The target is a CP4-like integrase from Halomonas sp. BC04. Its binding site combines loops near the N-terminus with a short strand and a helix near the C-terminus. The binder is a nanobody, whose three variable loops are called CDR1, CDR2 and CDR3.

Target sequence: MPPPKKGGMNGGTTTCFPFGALMSHRQTNKLTATAVRNAKSRVRTFRLADGGGLYLEVTPSGGKYWRLKYRFHGKEKRLAIGVYGSKDGDVSLAQARDERDKANKLLAQGSDPSTVK

Starting nanobody: QVQLVESGGGLVQPGGSLRLSCAASGFVLSVFDTYWVRQAPGKGPEWLSHMSYDSGSTKYTDSVKGRFTISRDNAKNTLYLQMNSLKPDDTAVYYCVAEFYNVPGLIYWGQGTQVTVSS

Here is the predicted structure of the unmutated complex.
Amino acid sequence: MPPPKKGGMNGGTTTCFPFGALMSHRQTNKLTATAVRNAKSRVRTFRLADGGGLYLEVTPSGGKYWRLKYRFHGKEKRLAIGVYGSKDGDVSLAQARDERDKANKLLAQGSDPSTVK
Amino acid sequence: QVQLVESGGGLVQPGGSLRLSCAASGFVLSVFDTYWVRQAPGKGPEWLSHMSYDSGSTKYTDSVKGRFTISRDNAKNTLYLQMNSLKPDDTAVYYCVAEFYNVPGLIYWGQGTQVTVSS
């Protein structure tokens, strides 16, 4: 329920703001498990974005690493989340998204996720 | 505790000016997109103005463009709305809204402040 003094603008979402062009930059969950699993190394490091600052970095050696790009005190920073995989200690797409969401909550509260992790 | 608190409302004559303040606590405005919204009696909400989280973009609805100015002081964690050339039709409860820039769904609303423009 939005704040108690108003109804929704349509079928129950407040994400339909009149200035809608700004909504697209918040899109998340862009990657599929298949796209992450099937990503192949290239001559240079490249990145696949999931949104909310989360991306998969793929190195020429074939390593796949979850990272979070964020801003803190006007500076762009990057948090290492972990190595992609399905084995013990590896980080799945779902787990990387959980870590992104935790980090973004800390950012909203004014804390640097890199110093808390 | 997350909180947005509007202040600066009141009674003003047509042609007058008011400056609304919206103080945020429990979160940091510099990573939120911010908005001013008003609701007149018996009407739905009207979204008046937007400022992007990095202060790089501001937008206004036509009914207030040229009369209202959104601004933000990140050091004070406070959003402002300067309202000039006020008209009786501007009478409403004014709310500030903050939306986290990076992911959807993290949205905070203030409790509102009354502005009344009357002779």
């Amino acid at each position: 329920m939005p704040p108690p003094k108003k109804g929704g603008m349509n079928g129950g979402t407040t994400t339909c703001f009149p200035f809608g062009a700004l909504m697209s930059h918040r899109q998340t969950n862009k990657l599929t498990a298949t796209a992450v699993r099937n990503a192949k190394s290239r001559v240079r490091t490249f990145r696949l974005a999931d949104g909310g600052g989360l991306y998969l970095e793929v190195t020429p050696s074939g390593g796949k690493y979850w990272r979070l790009k964020y801003r803190f005190h006007g500076k762009e920073k990057r948090l290492a989340i972990g190595v992609y995989g399905s084995k013990d200690g590896d980080v799945s797409l779902a787990q990387a998204r959980d870590e992104r969401d935790k980090a973004n909550k800390l950012l909203a509260q004014g804390s640097d996720p890199s110093t808390v992790k | 505790q997350v909180q947005l608190v509007e202040s600066g409302g009141g009674l003003v004559q047509p042609g007058g000016s008011l400056r609304l303040s919206c103080a945020a606590s429990g979160f940091v405005l510099s990573v939120f997109d911010t908005y001013w919204v008003r609701q007149a009696p018996g009407k739905g909400p009207e979204w008046l103005s937007h400022m992007s989280y990095d202060s790089g973009s501001t937008k206004y609805t036509d009914s207030v463009k040229g009369r209202f100015t959104i601004s933000r002081d990140n050091a004070k964690n406070t959003l402002y709305l300067q309202m000039n050339s006020l008209k009786p039709d501007d009478t409403a409860v004014y709310y500030c809204v903050a939306e986290f820039y990076n992911v959807p769904g993290l949205i905070y609303w203030g409790q509102g402040t009354q502005v009344t423009v009357s002779s």

All structures and outcomes here come from comparing computer predictions, not from measurement. Residues are numbered sequentially along each chain, not by an antibody scheme, and belong to the nanobody unless marked as the target's. Each variant is made from, and compared with, the best design so far, called the template.

What do E99P and I107L do together in CDR3?

Prediction: The modelled interaction gets much weaker, and both mutations are dropped. In the template, Glu99 forms a salt bridge with target Arg26, while Ile107 has no consistent partner. The variant cannot be placed reliably on the target. Proline removes the charge and restricts the backbone, a plausible cause, although the pair does not isolate it.

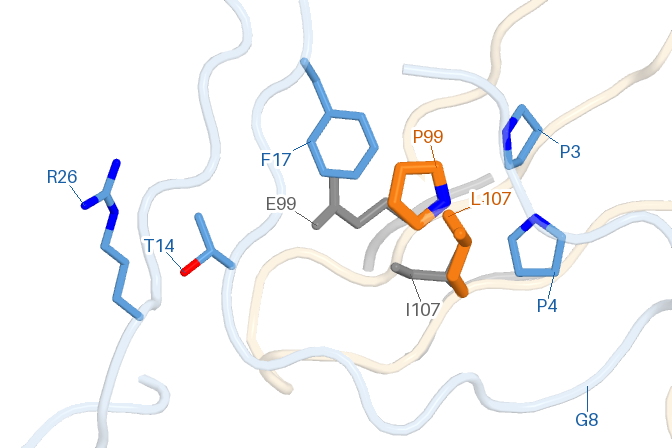
E99P and I107L near target Pro4, Phe17 and Arg26, with old side chains gray, new ones orange and target residues blue. In every panel, a dashed line is a polar contact in that particular model; some don't hold up in repeat predictions, and the text doesn't count them.

What happens with L106I and I107W in CDR3?

Prediction: This variant is predicted to bind more tightly and becomes the template. Leu106 only grazes target Ala108, whereas Ile106 rests against it, and Trp107 reaches target Pro4 and Phe17 from a previously idle position. Val103 also gains contact with target Asn104, though Val28 loses its backbone hydrogen bond to target Ala108. The added packing probably outweighs that loss, with neither mutation separable from the other.

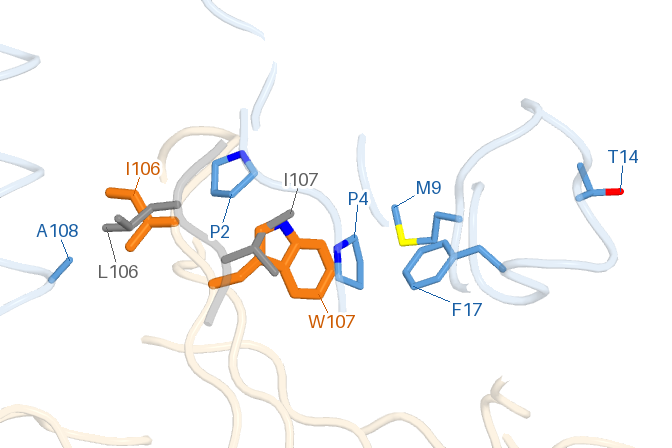
L106I and I107W with target Pro4, Phe17 and Ala108.

How does D54E in CDR2 fare?

Prediction: It is predicted to bind much more weakly, so Asp54 stays. The aspartate has no lasting contact, and the longer glutamate merely brushes target Arg71. Elsewhere, Trp107 gains target Pro3 and Trp109 loses target Pro4. These small shifts do not explain so large a drop.

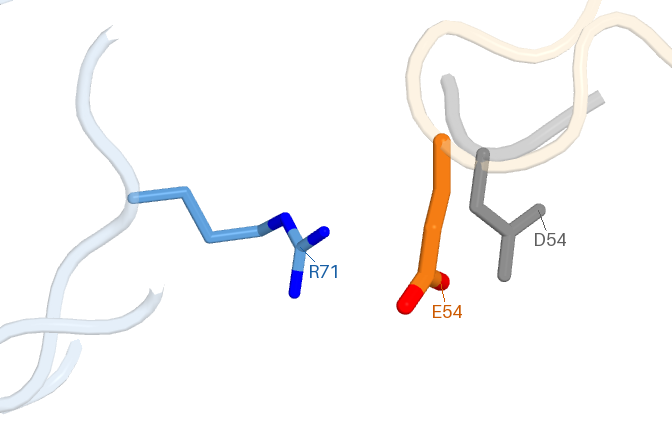
D54E beside target Arg71.

What follows from F32A and Y35L in CDR1?

Prediction: The modelled interaction becomes far weaker, and the template stands. Phe32 lies against target Ala108, and Tyr35 against target Phe17 and Phe19. With both rings replaced by smaller side chains, no dependable binding arrangement emerges. Losing nonpolar surface at two separate patches is a likely reason.

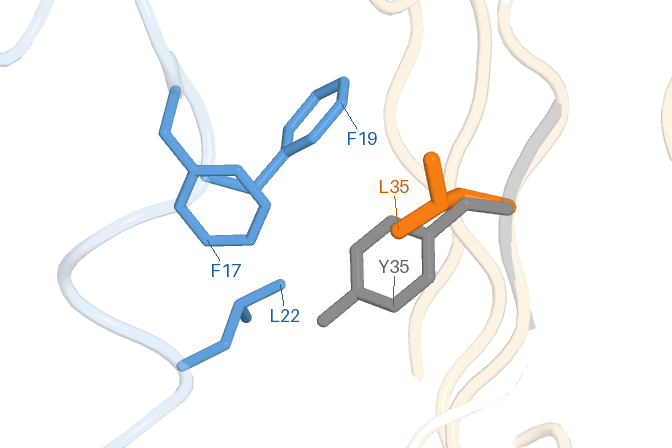
Y35L overlaid on the template's pose, near target Phe17, Phe19 and Leu22.

What about F27D in CDR1 with V103Y in CDR3?

Prediction: The pair is predicted to bind more weakly and is not kept. Phe27 contacts target Gln109, while Asp27 only skims target His73. Tyr103 retains the valine's contact with target Asn104 and adds target Thr28 and Asp101, hydrogen bonding to the latter, but Asn102 stops packing against target Asn104. New contacts evidently need not add up to a gain, and either mutation could carry the cost.

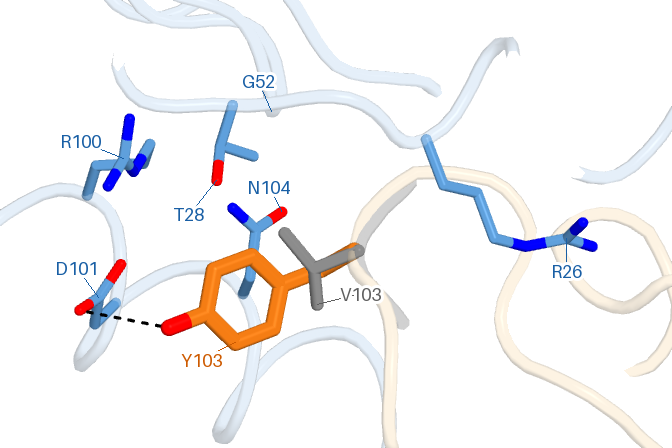
V103Y among target Thr28, Asp101 and Asn104.

What does Y35F do in CDR1?

Prediction: The modelled interaction gets weaker, so Tyr35 remains. Without its hydroxyl, the ring still meets target Phe17 but trades target Phe19 for Leu22. The hydroxyl has no identified hydrogen bond to the target, so it may instead help orient the ring toward both phenylalanines.

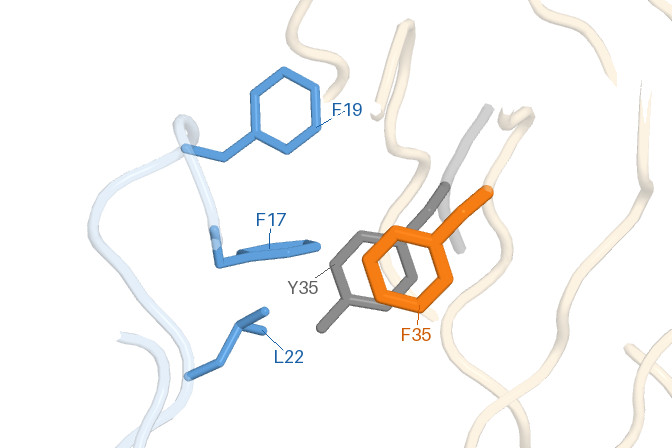
Y35F with target Phe17, Phe19 and Leu22.

How do F32Y and D33A in CDR1 change things?

Prediction: Together they are expected to weaken binding, and neither is carried forward. Tyr32 keeps the contact with target Ala108 and adds a hydrogen bond to its backbone. Ala33, however, cannot form the aspartate's salt bridge with target Arg26, and Tyr101 loses a backbone hydrogen bond to target His25. The missing charge pair plausibly costs more than the new bond returns.

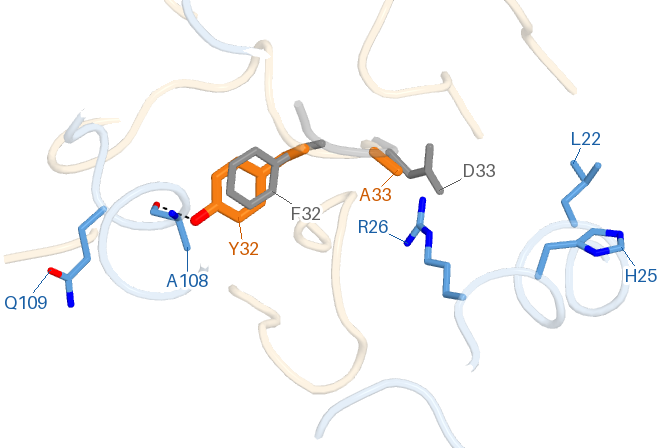
F32Y and D33A near target His25, Arg26 and Ala108.

What comes of Y53F in CDR2 with N102L in CDR3?

Prediction: This variant is predicted to bind more weakly, leaving the template unchanged. Asn102 hydrogen bonds to target Asn104 and the backbone of target Gly52. Leucine still touches that glycine, but its side chain cannot make either bond. Position 53 also loses its faint contacts with target His25 and Arg71, and Tyr35 leaves target Phe17. Removing the amide from polar surroundings seems the likeliest cause, though it is not tested alone.

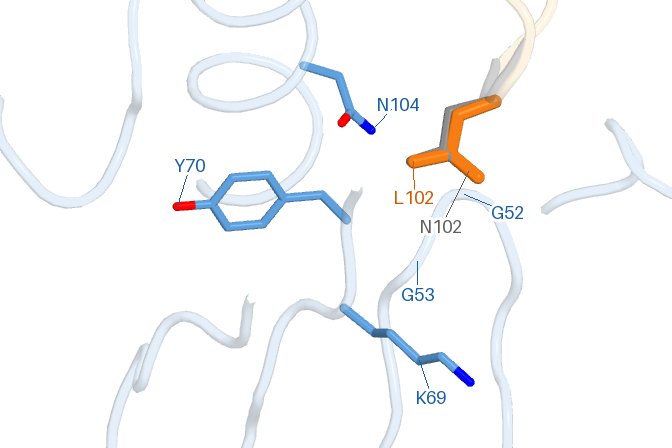
N102L with target Gly52, Lys69 and Asn104.

What is the effect of V31M in CDR1?

Prediction: The modelled interaction gets stronger, and Met31 joins the template. Val31 sits against target Arg71, which methionine hardly reaches. Tyr53 gains packing with target His25, while Tyr101 loses hydrogen bonds to target His25 and Arg71. The contacts offer no clear explanation for the improvement.

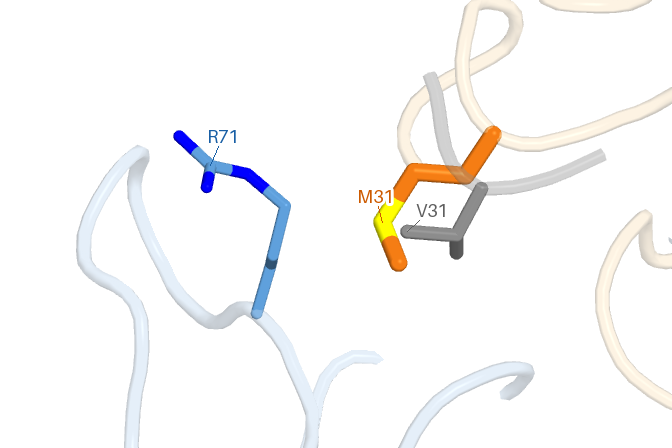
V31M beside target Arg71.

What happens when D33W in CDR1 is paired with F100Q in CDR3?

Prediction: The variant is predicted to bind far more weakly and is set aside. In the template, Asp33 hydrogen bonds to target His25 and forms a salt bridge with target Arg26. Phe100 bonds to that arginine through its backbone, while its ring lies on target Asn104, Leu107 and Ala108. The variant finds no trustworthy placement. Trading a charge for a bulky ring, or a nonpolar ring for an amide, could each be responsible.

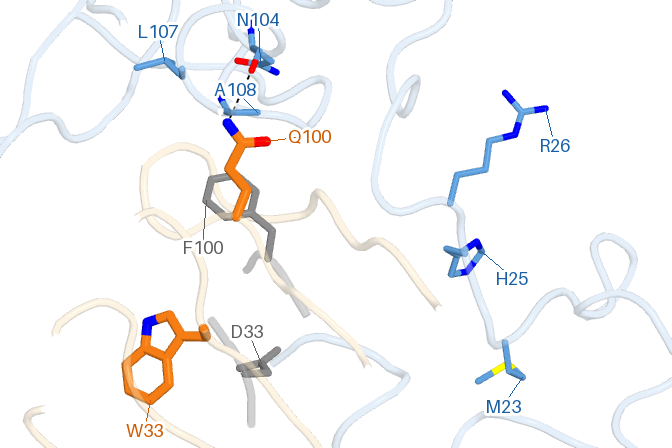
D33W and F100Q near target His25, Arg26, Asn104, Leu107 and Ala108.

How does F27S in CDR1 fare with N102Q in CDR3?

Prediction: The variant is predicted to bind more tightly and takes over as the template. Where Phe27 now just grazes target Ala108, Ser27 hydrogen bonds to its backbone. Gln102 preserves the asparagine's bonds to target Gly52 and Asn104, adds one to the backbone of target Lys69, and gains packing with target Gly53 and Asn104. Its extra methylene appears to extend the reach of the same amide group. Met31 also meets target Leu107, while losses include the bond from Tyr108 to target Ala108. Either mutation, or both, may account for the gain.

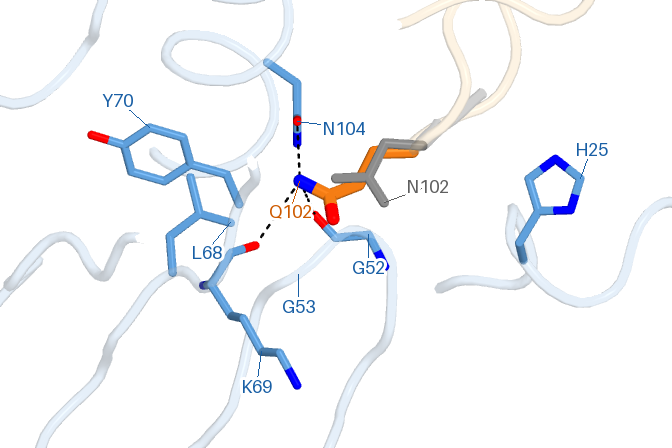
N102Q among target Gly52, Gly53, Lys69 and Asn104.

Where do E99D and Q102Y in CDR3 lead?

Prediction: The modelled interaction gets much weaker, and neither mutation is retained. Glu99 holds target Arg26 through a salt bridge, packing and a backbone hydrogen bond, while Gln102 links target Gly52, Lys69 and Asn104. The variant's position is too uncertain to assign new contacts. Aspartate keeps the charge but may fall short of the arginine, and tyrosine may be too bulky for the space the amide occupies.

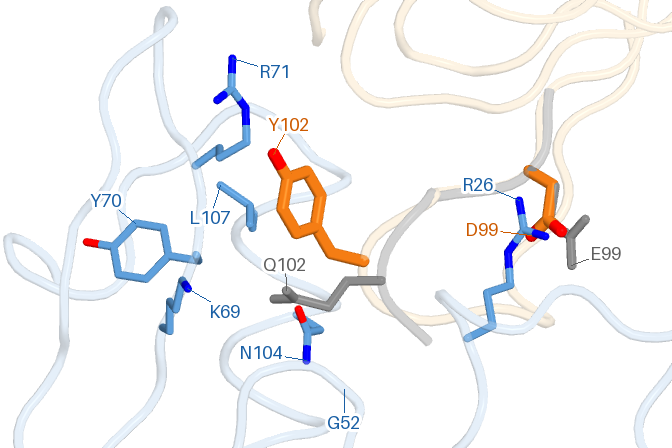
E99D and Q102Y overlaid on the template's pose, near target Arg26, Gly52, Lys69 and Asn104.

What does Q102Y do on its own?

Prediction: It is predicted to bind much more weakly, so Gln102 stays. Again no reliable arrangement replaces the glutamine's bonds to target Gly52, Lys69 and Asn104. A rigid ring probably cannot fit so close to the target backbone or reproduce the amide's hydrogen bonds. This mutation alone is enough for a large drop, which leaves the effect of E99D unknown.

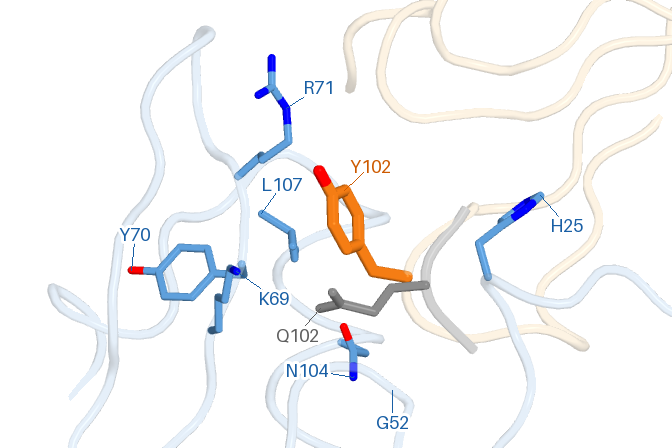
Q102Y overlaid on the template's pose, among target Gly52, Lys69, Tyr70 and Asn104.

How does the design respond to F32S in CDR1?

Prediction: The modelled interaction weakens sharply, and Phe32 is kept. Its ring rests on target Ala108, whereas serine finds no regular partner. Ser27 also loses its bond to that alanine, although Tyr108 gains one, and framework residues Pro45 and Trp47 part from target Pro3 and Pro18, respectively. The ring seems to help seat the wider interface, consistent with the earlier variant containing F32A.

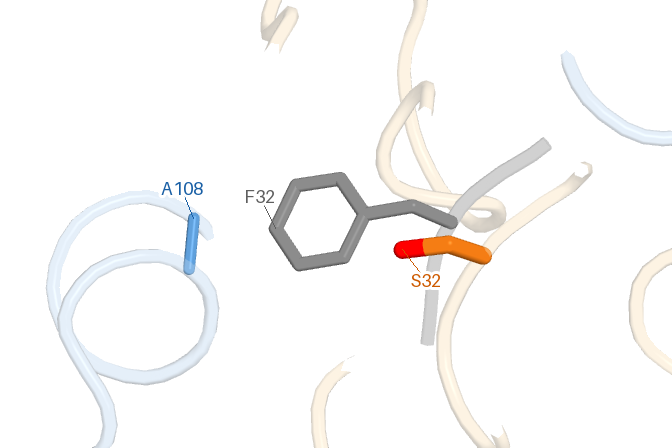
F32S beside target Ala108.

What about S57T in CDR2?

Prediction: Predicted binding is about the same, and the template keeps Ser57. Neither serine nor threonine makes a lasting contact with the target. Elsewhere, Tyr35 picks up target Phe19 and Pro45 loses target Pro3. An added methyl group away from the interface apparently matters little.

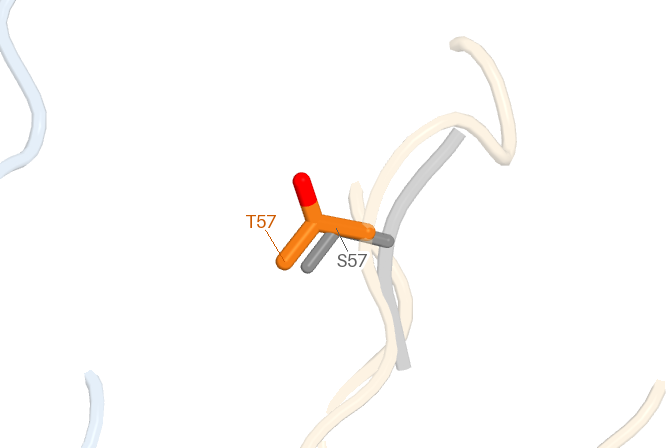
S57T, with no target residue close enough to be drawn.

What is the result of S52R in CDR2?

Prediction: The modelled interaction is essentially unchanged, so the mutation is not adopted. Ser52 has no consistent partner, and even the much longer arginine only brushes target His25. Tyr35 again gains target Phe19. There seems to be room for a large, charged side chain here, but little for it to engage.

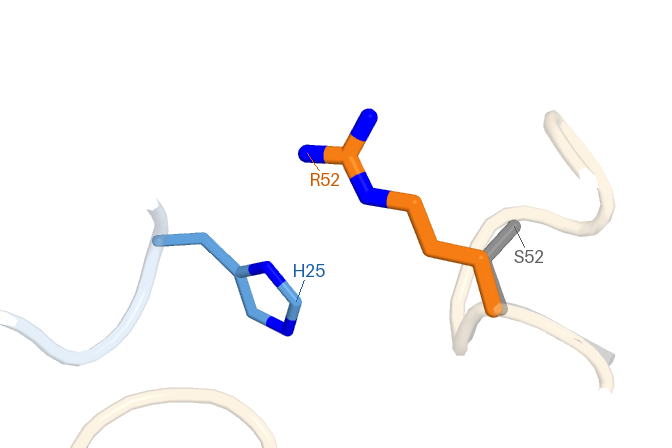
S52R beside target His25.

What follows from D33N in CDR1?

Prediction: This variant is predicted to bind more weakly, and Asp33 remains. Asparagine loses the hydrogen bond to target His25 along with the salt bridge and packing with target Arg26. Tyr53 also leaves target His25, and Gln102 leaves target Gly53. Because asparagine is nearly the same size as aspartate, the result points to the negative charge, which the variants containing D33A and D33W also lack.

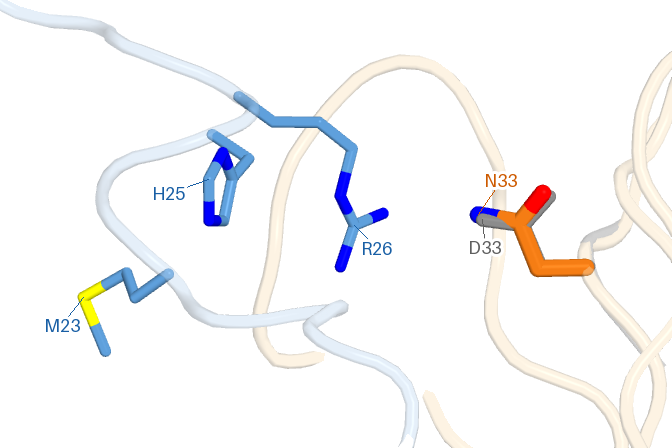
D33N with target Met23, His25 and Arg26.

What do S27Q in CDR1 and P104W in CDR3 do together?

Prediction: The modelled interaction becomes far weaker, and both are discarded. In the template, Ser27 bonds to the backbone of target Ala108 and Pro104 lies against target Arg26. The variant settles into no credible position. Tryptophan may crowd the arginine or remove a loop shape that proline supports, but the longer side chain at position 27 could also contribute.

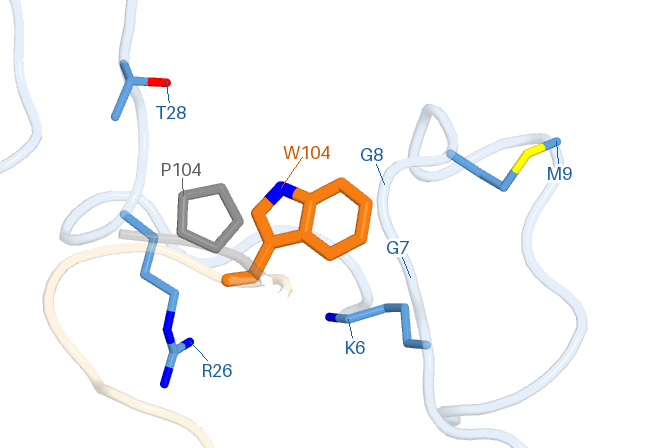
P104W overlaid on the template's pose, near target Lys6, Met9, Arg26 and Thr28.

The best design overall carries F27S, V31M, N102Q, L106I and I107W. It is predicted to bind far more tightly than the starting nanobody, and its interface is modelled with confidence.

Final nanobody: QVQLVESGGGLVQPGGSLRLSCAASGSVLSMFDTYWVRQAPGKGPEWLSHMSYDSGSTKYTDSVKGRFTISRDNAKNTLYLQMNSLKPDDTAVYYCVAEFYQVPGIWYWGQGTQVTVSS

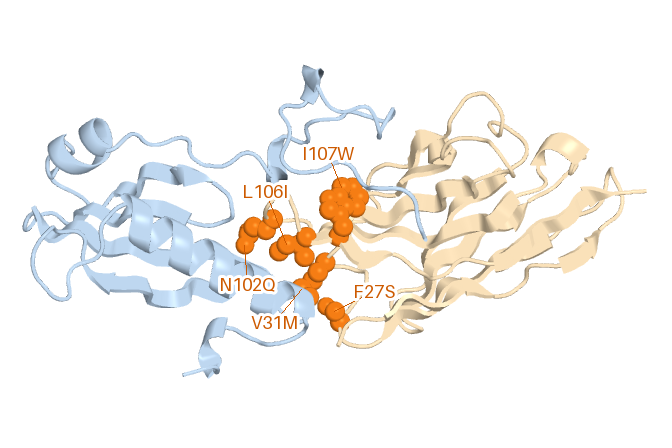
The final complex, with the target pale blue, the nanobody pale orange and the side chains that differ from the start as orange spheres.

What does this target want from a binder?

The predictions favor negative charge around target Arg26, supplied by Asp33 and Glu99, with Pro104 packed alongside. The evidence is clearest at position 33, where even a neutral side chain of similar size falls short. On the target helix bearing Leu107 and Ala108, they favor nonpolar cover from Met31, Phe32, Phe100 and Ile106, with Ser27 adding a hydrogen bond to the backbone. Position 102 suits an amide, and glutamine reaches target Gly52, Lys69 and Asn104 at once.

The target's N-terminal loops are met largely by aromatic side chains. In the final model, Tyr35 and Trp47 lie on target Phe17, His50 on target Phe19, Trp107 on target Lys5, and Trp109 on target Pro2 and Pro3.

The predictions argue against shrinking Phe32, neutralizing Asp33, removing the hydroxyl of Tyr35, lengthening Asp54 or placing a bulky ring at position 102. Replacing Glu99, Phe100 or Pro104 also looks risky, though each is changed only alongside another mutation. Positions 52 and 57 tolerate the mutations tried, with no predicted gain.